# Sequential Mutation of a Minibinder Against UDP-N-acetylmuramate-alanine Ligase

The target is bacterial UDP-N-acetylmuramate-alanine ligase, shown here as one stretch of sequence that may be a single domain.

Target sequence: MTKYHFVGIKGTGMSALAQILQGLHHEVQGSDYDKRFFTQRALEDKKIKLLPFTEANISSDEVVIAGNAFPDQHEEISKAREMGVPVYRYYDFWACWRRTIQVSR

Starting binder: MSITEAILILIDIELIIKQFKDGLEEEIDDELVFEQLENFVKDDKRFTANPEFVEVYEKYKGISAKLLLKGLIEVHKKEYKKTEKELKKLLQ

In silico complex, binder last:
């Protein structure tokens, strides 16, 4: 079980990945803009925690998955890198995780 | 590509498609939903690697988000059914 924090969790691919990881019994949360986005209903139905952007969201026991649209200067991404928390871009995480699944069975 | 990986990609696509369906049902900025749907299908390797998804995109791009989405759902059901059959064979 791993704790995942998504930066830009309302992104179409990000929200789908968040739901998959939660279904595999990982802890999942994420941040995004406050404006309601069309992906938000699925996240709310799954009771995935939705947060405003703040560097306070980042803790040392998390793995951060960052949407590709968010620059390294983003407050949460900067904080995670400063703390030495693992940070993956969406496509990099997906590629790495697919390899892990192939190895496991 | 392994069968387990293929199933996971199909589950991921299903979740993505459902989000677009939810957006159209809730009428949350229909123009944004349509734009995002077209861009996703046009540019995402999970869709562009499958010529049947590409055919649906080419047929309905710029025409109807509902028809594009309906077509994507039908291709996905077909692909999922094929992958399930293959999995059942391997588990025999």
């Amino acid at each position: 079980m791993t704790k995942y924090h998504f930066v830009g969790i309302k992104g179409t691919g990000m929200s789908a990945l968040a739901q998959i990881l939660q279904g595999l019994h990982h802890e999942v949360q994420g941040s995004d803009y406050d404006k309601r986005f069309f992906t938000q209903r699925a996240l709310e139905d799954k009771k995935i925690k939705l947060l405003p952007f703040t560097e306070a969201n980042i803790s040392s026991d998390e793995v951060v998955i960052a949407g590709n649209a968010f620059p390294d200067q983003h407050e949460e991404i900067s904080k995670a890198r400063e703390m030495g928390v693992p940070v993956y871009r969406y496509y990099d995480f997906w590629a790495c995780w697919r390899r892990t699944i192939q190895v496991s069975r | 590509m392994s069968i387990t990986e293929a199933i996971l990609i199909l589950i991921d696509i299903e979740l993505i498609i459902k989000q677009f369906k939810d957006g159209l049902e809730e009428e949350i900025d229909d123009e944004l939903v349509f734009e995002q749907l077209e861009n996703f299908v046009k540019d995402d390797k999970r869709f562009t690697a499958n010529p049947e998804f590409v055919e649906v995109y080419e047929k309905y791009k710029g025409i109807s988000a509902k028809l594009l989405l309906k077509g994507l759902i039908e291709v996905h059901k077909k692909e999922y059914k094929k992958t399930e059959k293959e999995l059942k064979k391997l588990l025999q």

Every structure and every outcome below was computed, not measured in a laboratory.

## 1. L15->E and F20->I

Both mutations fall on the binder's helix 1. L15 packs against the target's A16, Q19 and I20, while F20 rests on the target's T12 and F38. The mutant is predicted to diminish binding severely, so the starting design stays in place. The model finds no reliable placement for this mutant, so its contacts cannot be read. A charged glutamate where leucine met a largely greasy patch may contribute, but the two mutations are not separated.

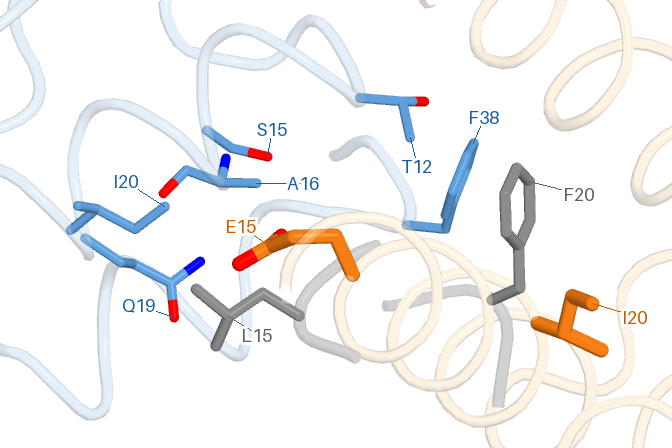
Close-up of L15->E and F20->I, with the variant laid onto the earlier design's pose: old side chains gray, new ones orange, and target residues T12, S15, A16, Q19, I20 and F38 blue. Dashes in these pictures mark polar contacts in a single prediction; the text counts only contacts that most of the models share.

## 2. F47->L

F47, on the binder's helix 2, has no lasting contact with the target. Replacing it with leucine is strongly favored by the calculation, and the mutant becomes the best design so far. L47 makes no lasting contact either. Elsewhere, the binder's S2 and T4 reach the target's R105 and I101, while I16 and F40 leave T12. These changes do not clearly explain so large a gain.

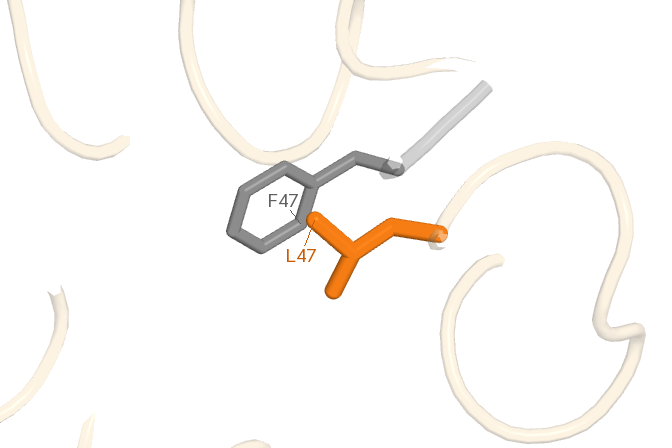
Close-up of F47->L, where no target residue is close enough to be drawn.

## 3. E26->L

E26 sits in the loop between the binder's first two helices, forming salt bridges with the target's R36 and R41 and packing on R41. The leucine mutant scores below the best design so far and is dropped. L26 still packs on R41, but being uncharged it cannot form either salt bridge, which probably accounts for the loss.

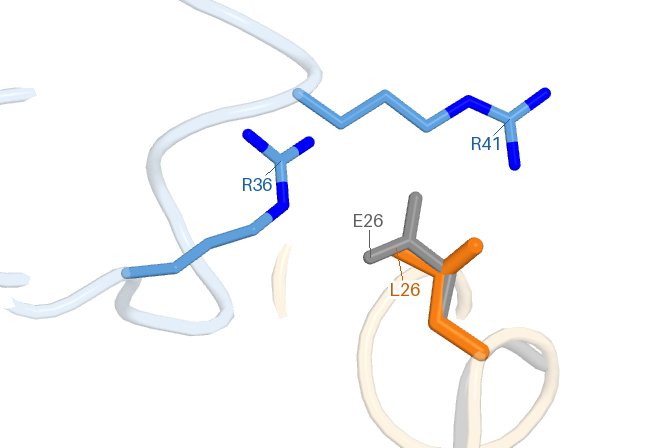
Close-up of E26->L beside target residues R36 and R41.

## 4. T4->N and D44->Q

T4, near the start of helix 1, packs on the target's I101; D44, on helix 2, has no lasting contact. Together the mutations are predicted to boost binding, and both are carried forward. N4 only grazes I101 and Q44 touches nothing steadily, but the whole pose shifts. The binder's D22 gains a salt bridge with the target's R41, I16 reaches T12 and I28 reaches F38, while S2 loses R105 and D12 loses I20. The new salt bridge may help, though which mutation prompts the shift is unresolved.

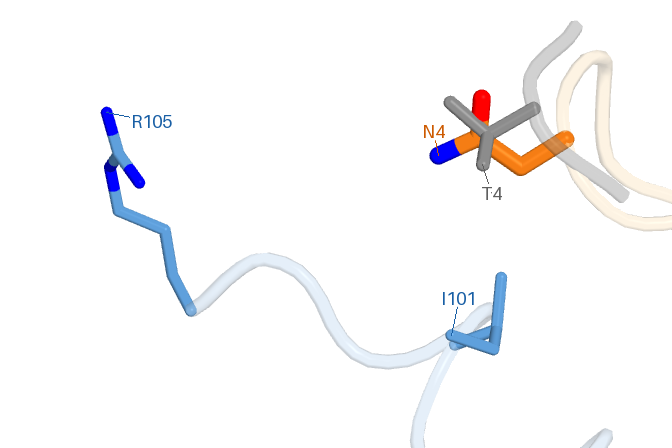
Close-up of T4->N near target residues I101 and R105.

## 5. L32->Q

L32, on helix 2, packs on the target's K35 and F37. The glutamine mutant is disfavored by the calculation, and the best design so far is kept. Q32 merely brushes the target's R36, and the binder's E35 and L69 also lose contacts, with F37 and F38 respectively. A likely reason is that polar glutamine does not replace leucine's greasy packing.

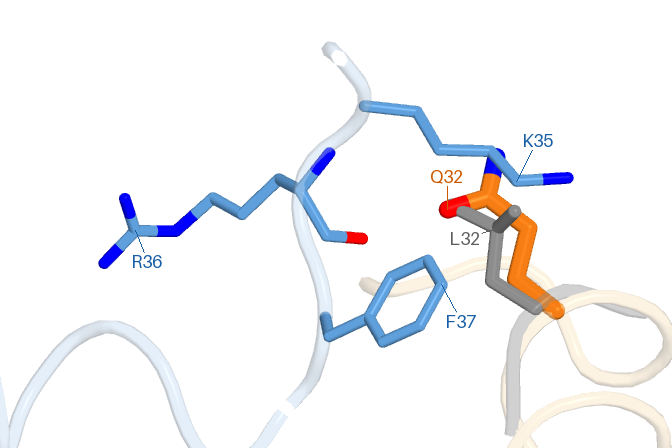
Close-up of L32->Q beside target residues K35, R36 and F37.

## 6. I28->V, L32->E and Q36->R

I28, in the loop, packs on the target's F38, and L32 covers K35 and F37. Q36 packs on F37 and F38 and hydrogen-bonds to T39 and to the backbone of K10 and F38. The triple mutant scores level with the best design so far and is not adopted. V28 makes weaker contact, but E32 keeps its packing and adds a salt bridge with the target's K35, while R36 pairs with D32. The binder's E26, however, loses its salt bridge with the target's R41. These gains and losses may roughly cancel.

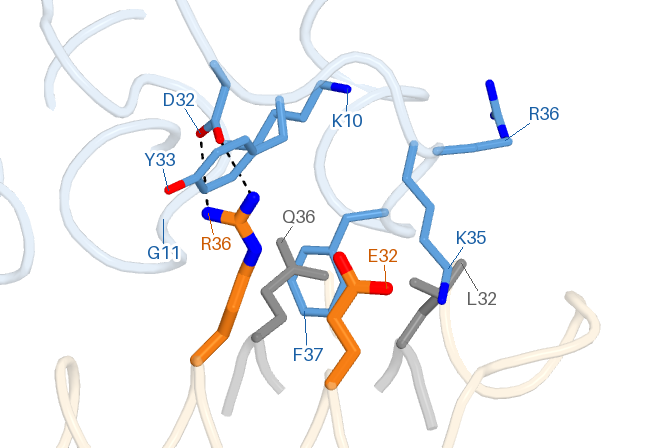
Close-up of Q36->R and L32->E among target residues K10, G11, D32, Y33, K35, R36 and F37.

## 7. G23->R, E35->A and R46->K

G23, late in helix 1, only grazes the target's F38. On helix 2, E35 forms a salt bridge with the target's K35 and packs on F37, and R46 lightly touches Y91. This mutant scores far below the best design so far, which remains unchanged. No trustworthy pose emerges, so there are no new contacts to interpret. Alanine does remove the charge at position 35, but the failure cannot be assigned to any one mutation.

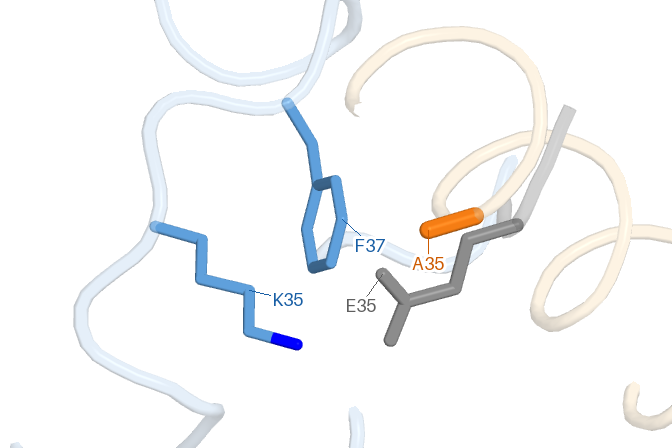
Close-up of E35->A near target residues K35 and F37, with the variant laid onto the earlier design's pose.

## 8. E35->K and L47->I

The binder's E35 again starts with its salt bridge to the target's K35 and its packing on F37; L47 has no lasting contact. The double mutant comes out about even, and the best design so far stands. The new lysine at position 35 has no steady partner, as expected for a positive charge facing another, and I47 touches nothing lasting either. The contacts do not show why losing the salt bridge costs so little here.

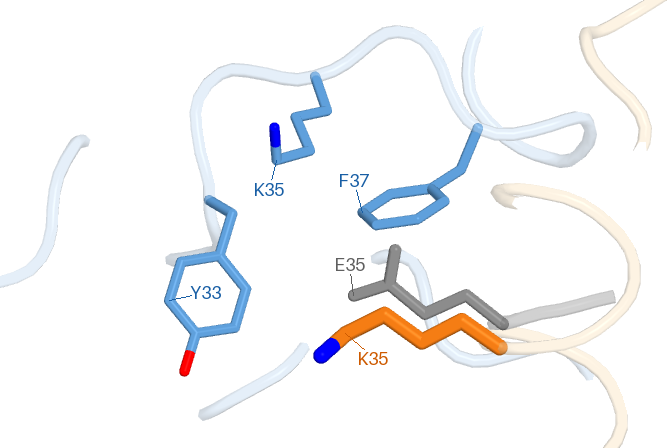
Close-up of E35->K beside target residues Y33, K35 and F37.

## 9. D12->P

D12, midway along helix 1, packs on the target's W94. Proline here is predicted to diminish binding by a wide margin, and the mutant is discarded. P12 packs on I20 instead, while the binder's D22 loses its salt bridge with the target's R41, N39 loses A69 and L69 loses F38. Proline fits poorly inside a helix, so a disturbed helix 1 is the likely cause.

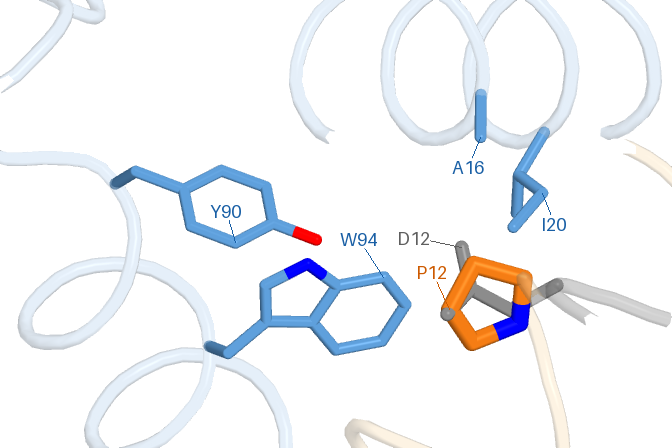
Close-up of D12->P among target residues A16, I20, Y90 and W94.

## 10. E25->D and Q36->R

E25, at the end of helix 1, forms a salt bridge with the target's R41, and Q36 holds its hydrogen bonds and packing around K10, F37, F38 and T39. The calculation rates the pair no better and no worse than the best design so far, so neither mutation is kept. D25, with a shorter side chain, barely reaches R41. R36 packs on K10 and F37 and gains a salt bridge with the target's D32, which may offset that weakening.

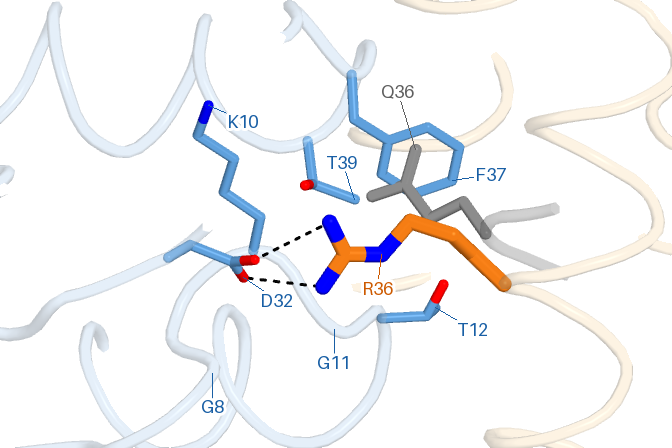
Close-up of Q36->R among target residues G8, K10, G11, T12, D32, F37 and T39.

## 11. Q19->Y, E35->Q and D43->Y

Q19, on helix 1, hydrogen-bonds to the target's S15, Q19 and the backbone of T12, and packs on F38 and T39. E35 has its salt bridge with the target's K35, and D43 lightly touches N68, Y90 and Y91. The triple mutant is strongly disfavored by the calculation and goes no further. Its pose is too uncertain to read. Bulky tyrosine may not fit where Q19 was so closely engaged, but the three mutations cannot be told apart.

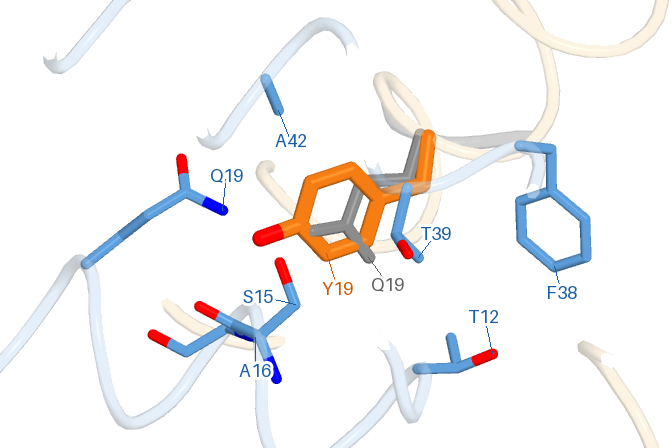
Close-up of Q19->Y among target residues T12, S15, A16, Q19, F38, T39 and A42, with the variant laid onto the earlier design's pose.

## 12. D12->H and L37->V

D12 packs on the target's W94, and L37, on helix 2, packs on F38. This mutant scores neither clearly above nor clearly below the best design so far, which is retained. H12 adds hydrogen bonds to Y90 and the backbone of G13, and packs on A16, I20 and W94; V37 keeps F38. Against that, the binder's L8 loses I101 and N39 loses A69, which may balance the gains.

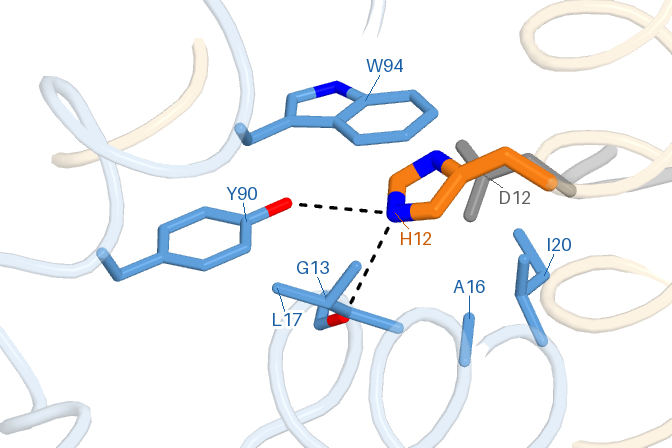
Close-up of D12->H among target residues G13, A16, L17, I20, Y90 and W94.

## 13. I16->Q and R46->N

I16, on helix 1, packs on the target's T12, while R46 only brushes Y91. Predicted binding is essentially unchanged, and the mutations are not carried forward. Q16 still packs on T12, and N46 now packs on and hydrogen-bonds to Y91. The preserved T12 contact fits the even result, although the extra bond brings no visible benefit.

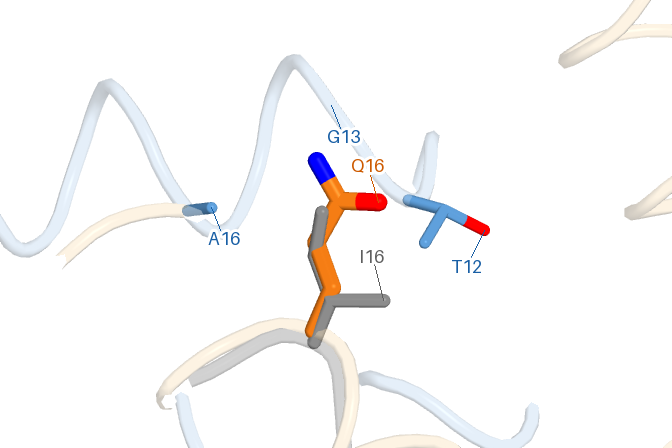
Close-up of I16->Q beside target residues T12, G13 and A16.

## 14. E5->L and L15->K

E5, near the start of helix 1, packs on the target's R98 and forms a salt bridge with it; L15 covers A16, Q19 and I20. The calculation sees no real difference, and the best design so far remains. L5 gives up the salt bridge but packs on R98 and Q102. K15 keeps all three of leucine's contacts, despite lying near the like-charged K46 of the target. That retained packing may help explain the tolerance.

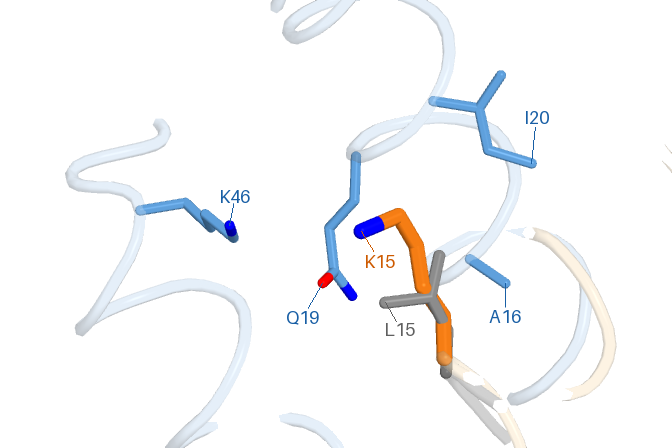
Close-up of L15->K among target residues A16, Q19, I20 and K46.

## 15. L15->N, Q36->Y and L47->F

L15 packs on the target's A16, Q19 and I20; Q36 has its hydrogen bonds and packing around K10, F37, F38 and T39; L47 has no lasting contact. The mutant scores below the best design so far and is set aside. N15 loses I20, and Y36 keeps only F37. F47, the starting residue restored, now packs on W94 and R98. The lost hydrogen bonds at position 36 may matter, but no single mutation can be blamed.

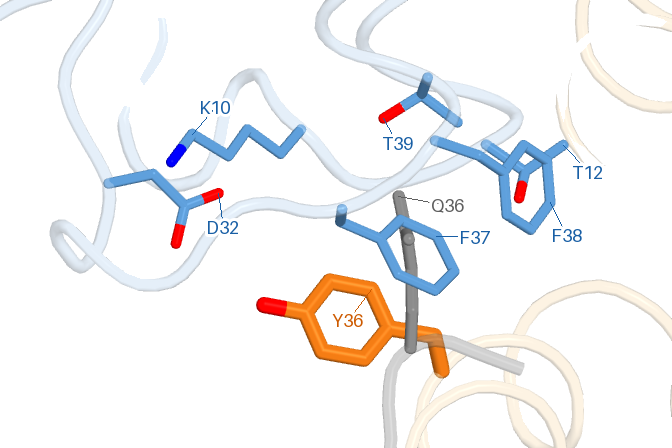
Close-up of Q36->Y among target residues K10, T12, D32, F37, F38 and T39.

## 16. F20->L, Q36->R and N39->D

F20 packs on the target's T12 and F38, Q36 bonds and packs around K10, F37, F38 and T39, and N39, on helix 2, packs on A69. Together these mutations are predicted to boost binding, and all three enter the best design so far. L20 keeps F38 but leaves T12. R36 forms a salt bridge with the target's D32, and D39 hydrogen-bonds to the backbone of A69. These polar gains may contribute, but Q36->R came out even in two earlier combinations, so the credit remains shared.

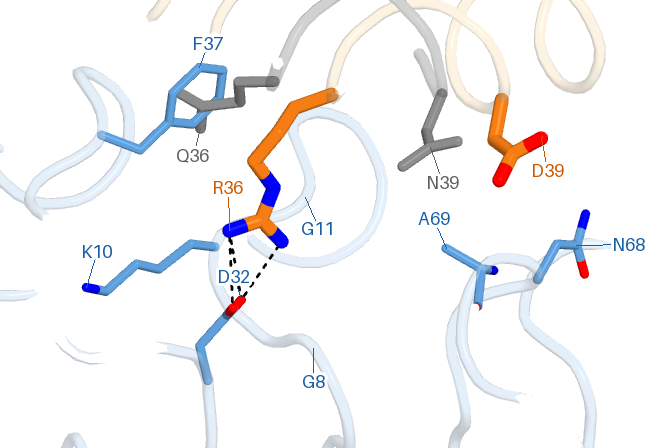
Close-up of Q36->R and N39->D among target residues G8, K10, G11, D32, F37, N68 and A69.

## 17. E5->Q, K18->F and D39->E

E5 packs on the target's R98 and R99 and forms a salt bridge with R98. K18 only grazes D45, and D39 hydrogen-bonds to the backbone of A69. The calculation disfavors this mutant, and the best design so far is kept. Q5, now uncharged, barely meets R98; F18 finds no steady contact; E39 packs on A69 without the hydrogen bond. Losing the salt bridge is a plausible factor, though not an isolated one.

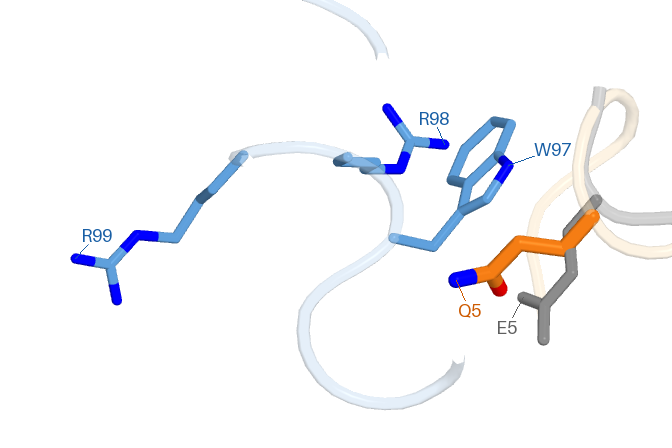
Close-up of E5->Q beside target residues W97, R98 and R99.

## 18. L20->N and L37->V

L20 packs on the target's F38, and L37 lightly touches T12 and F37. The double mutant falls far below the best design so far and is rejected. N20 hardly touches F38, whereas V37 packs on it. Polar asparagine is a poor match for that aromatic ring. L37->V was tolerated earlier alongside D12->H, so suspicion falls on position 20, without proof.

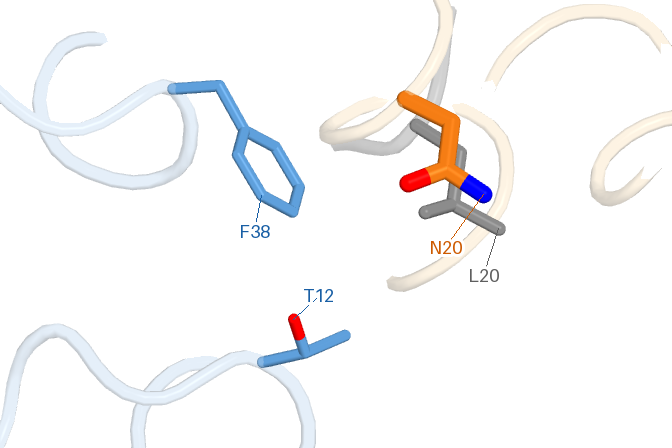
Close-up of L20->N beside target residues T12 and F38.

## 19. F40->S

F40, on helix 2, packs on the target's T12 and G13. The serine mutant is predicted to diminish binding and is not kept. S40 hydrogen-bonds to both the side chain and backbone of T12, yet loses G13. Small, polar serine probably cannot replace the surface that phenylalanine covers.

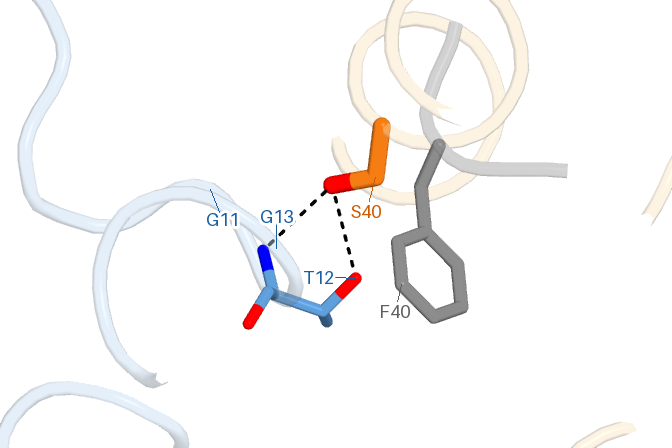
Close-up of F40->S beside target residues G11, T12 and G13.

## The final design and what this target wants

The overall best is the mutant carrying F47->L, T4->N, D44->Q, F20->L, Q36->R and N39->D, predicted to bind far better than the start.

Final binder: MSINEAILILIDIELIIKQLKDGLEEEIDDELVFERLEDFVKDQKRLTANPEFVEVYEKYKGISAKLLLKGLIEVHKKEYKKTEKELKKLLQ

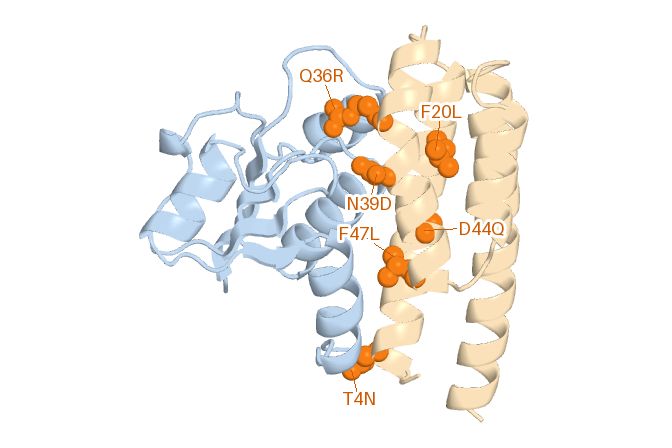
The whole final complex, with the target pale blue, the binder pale orange, and the side chains that differ from the start shown as orange spheres.

The predictions favor a binder that combines greasy packing with well-placed charge. On helix 1, positions 15 and 20 face the target's I20 and F38. Leucine serves at both; lysine is tolerated at 15 in one pair, while asparagine at 20 is best avoided. Position 12 accepts aspartate or histidine, but not proline.

Around the target's basic residues, acids are the safer choice: glutamate at 26 for R36 and R41, and probably glutamate at 5 for R98, though leucine there was tolerated in one pair. The charge at 35 seems less critical.

On helix 2, position 32 suits leucine, or perhaps glutamate, but not glutamine. Phenylalanine at 40 is preferred to serine. Arginine at 36 can pair with the target's D32, and aspartate at 39 can reach the backbone of A69, though their separate benefits are unproven. At 47, leucine is favored over phenylalanine. In the final model it packs on Y90, Y91, W94 and A95, a contact absent when the mutation was first made.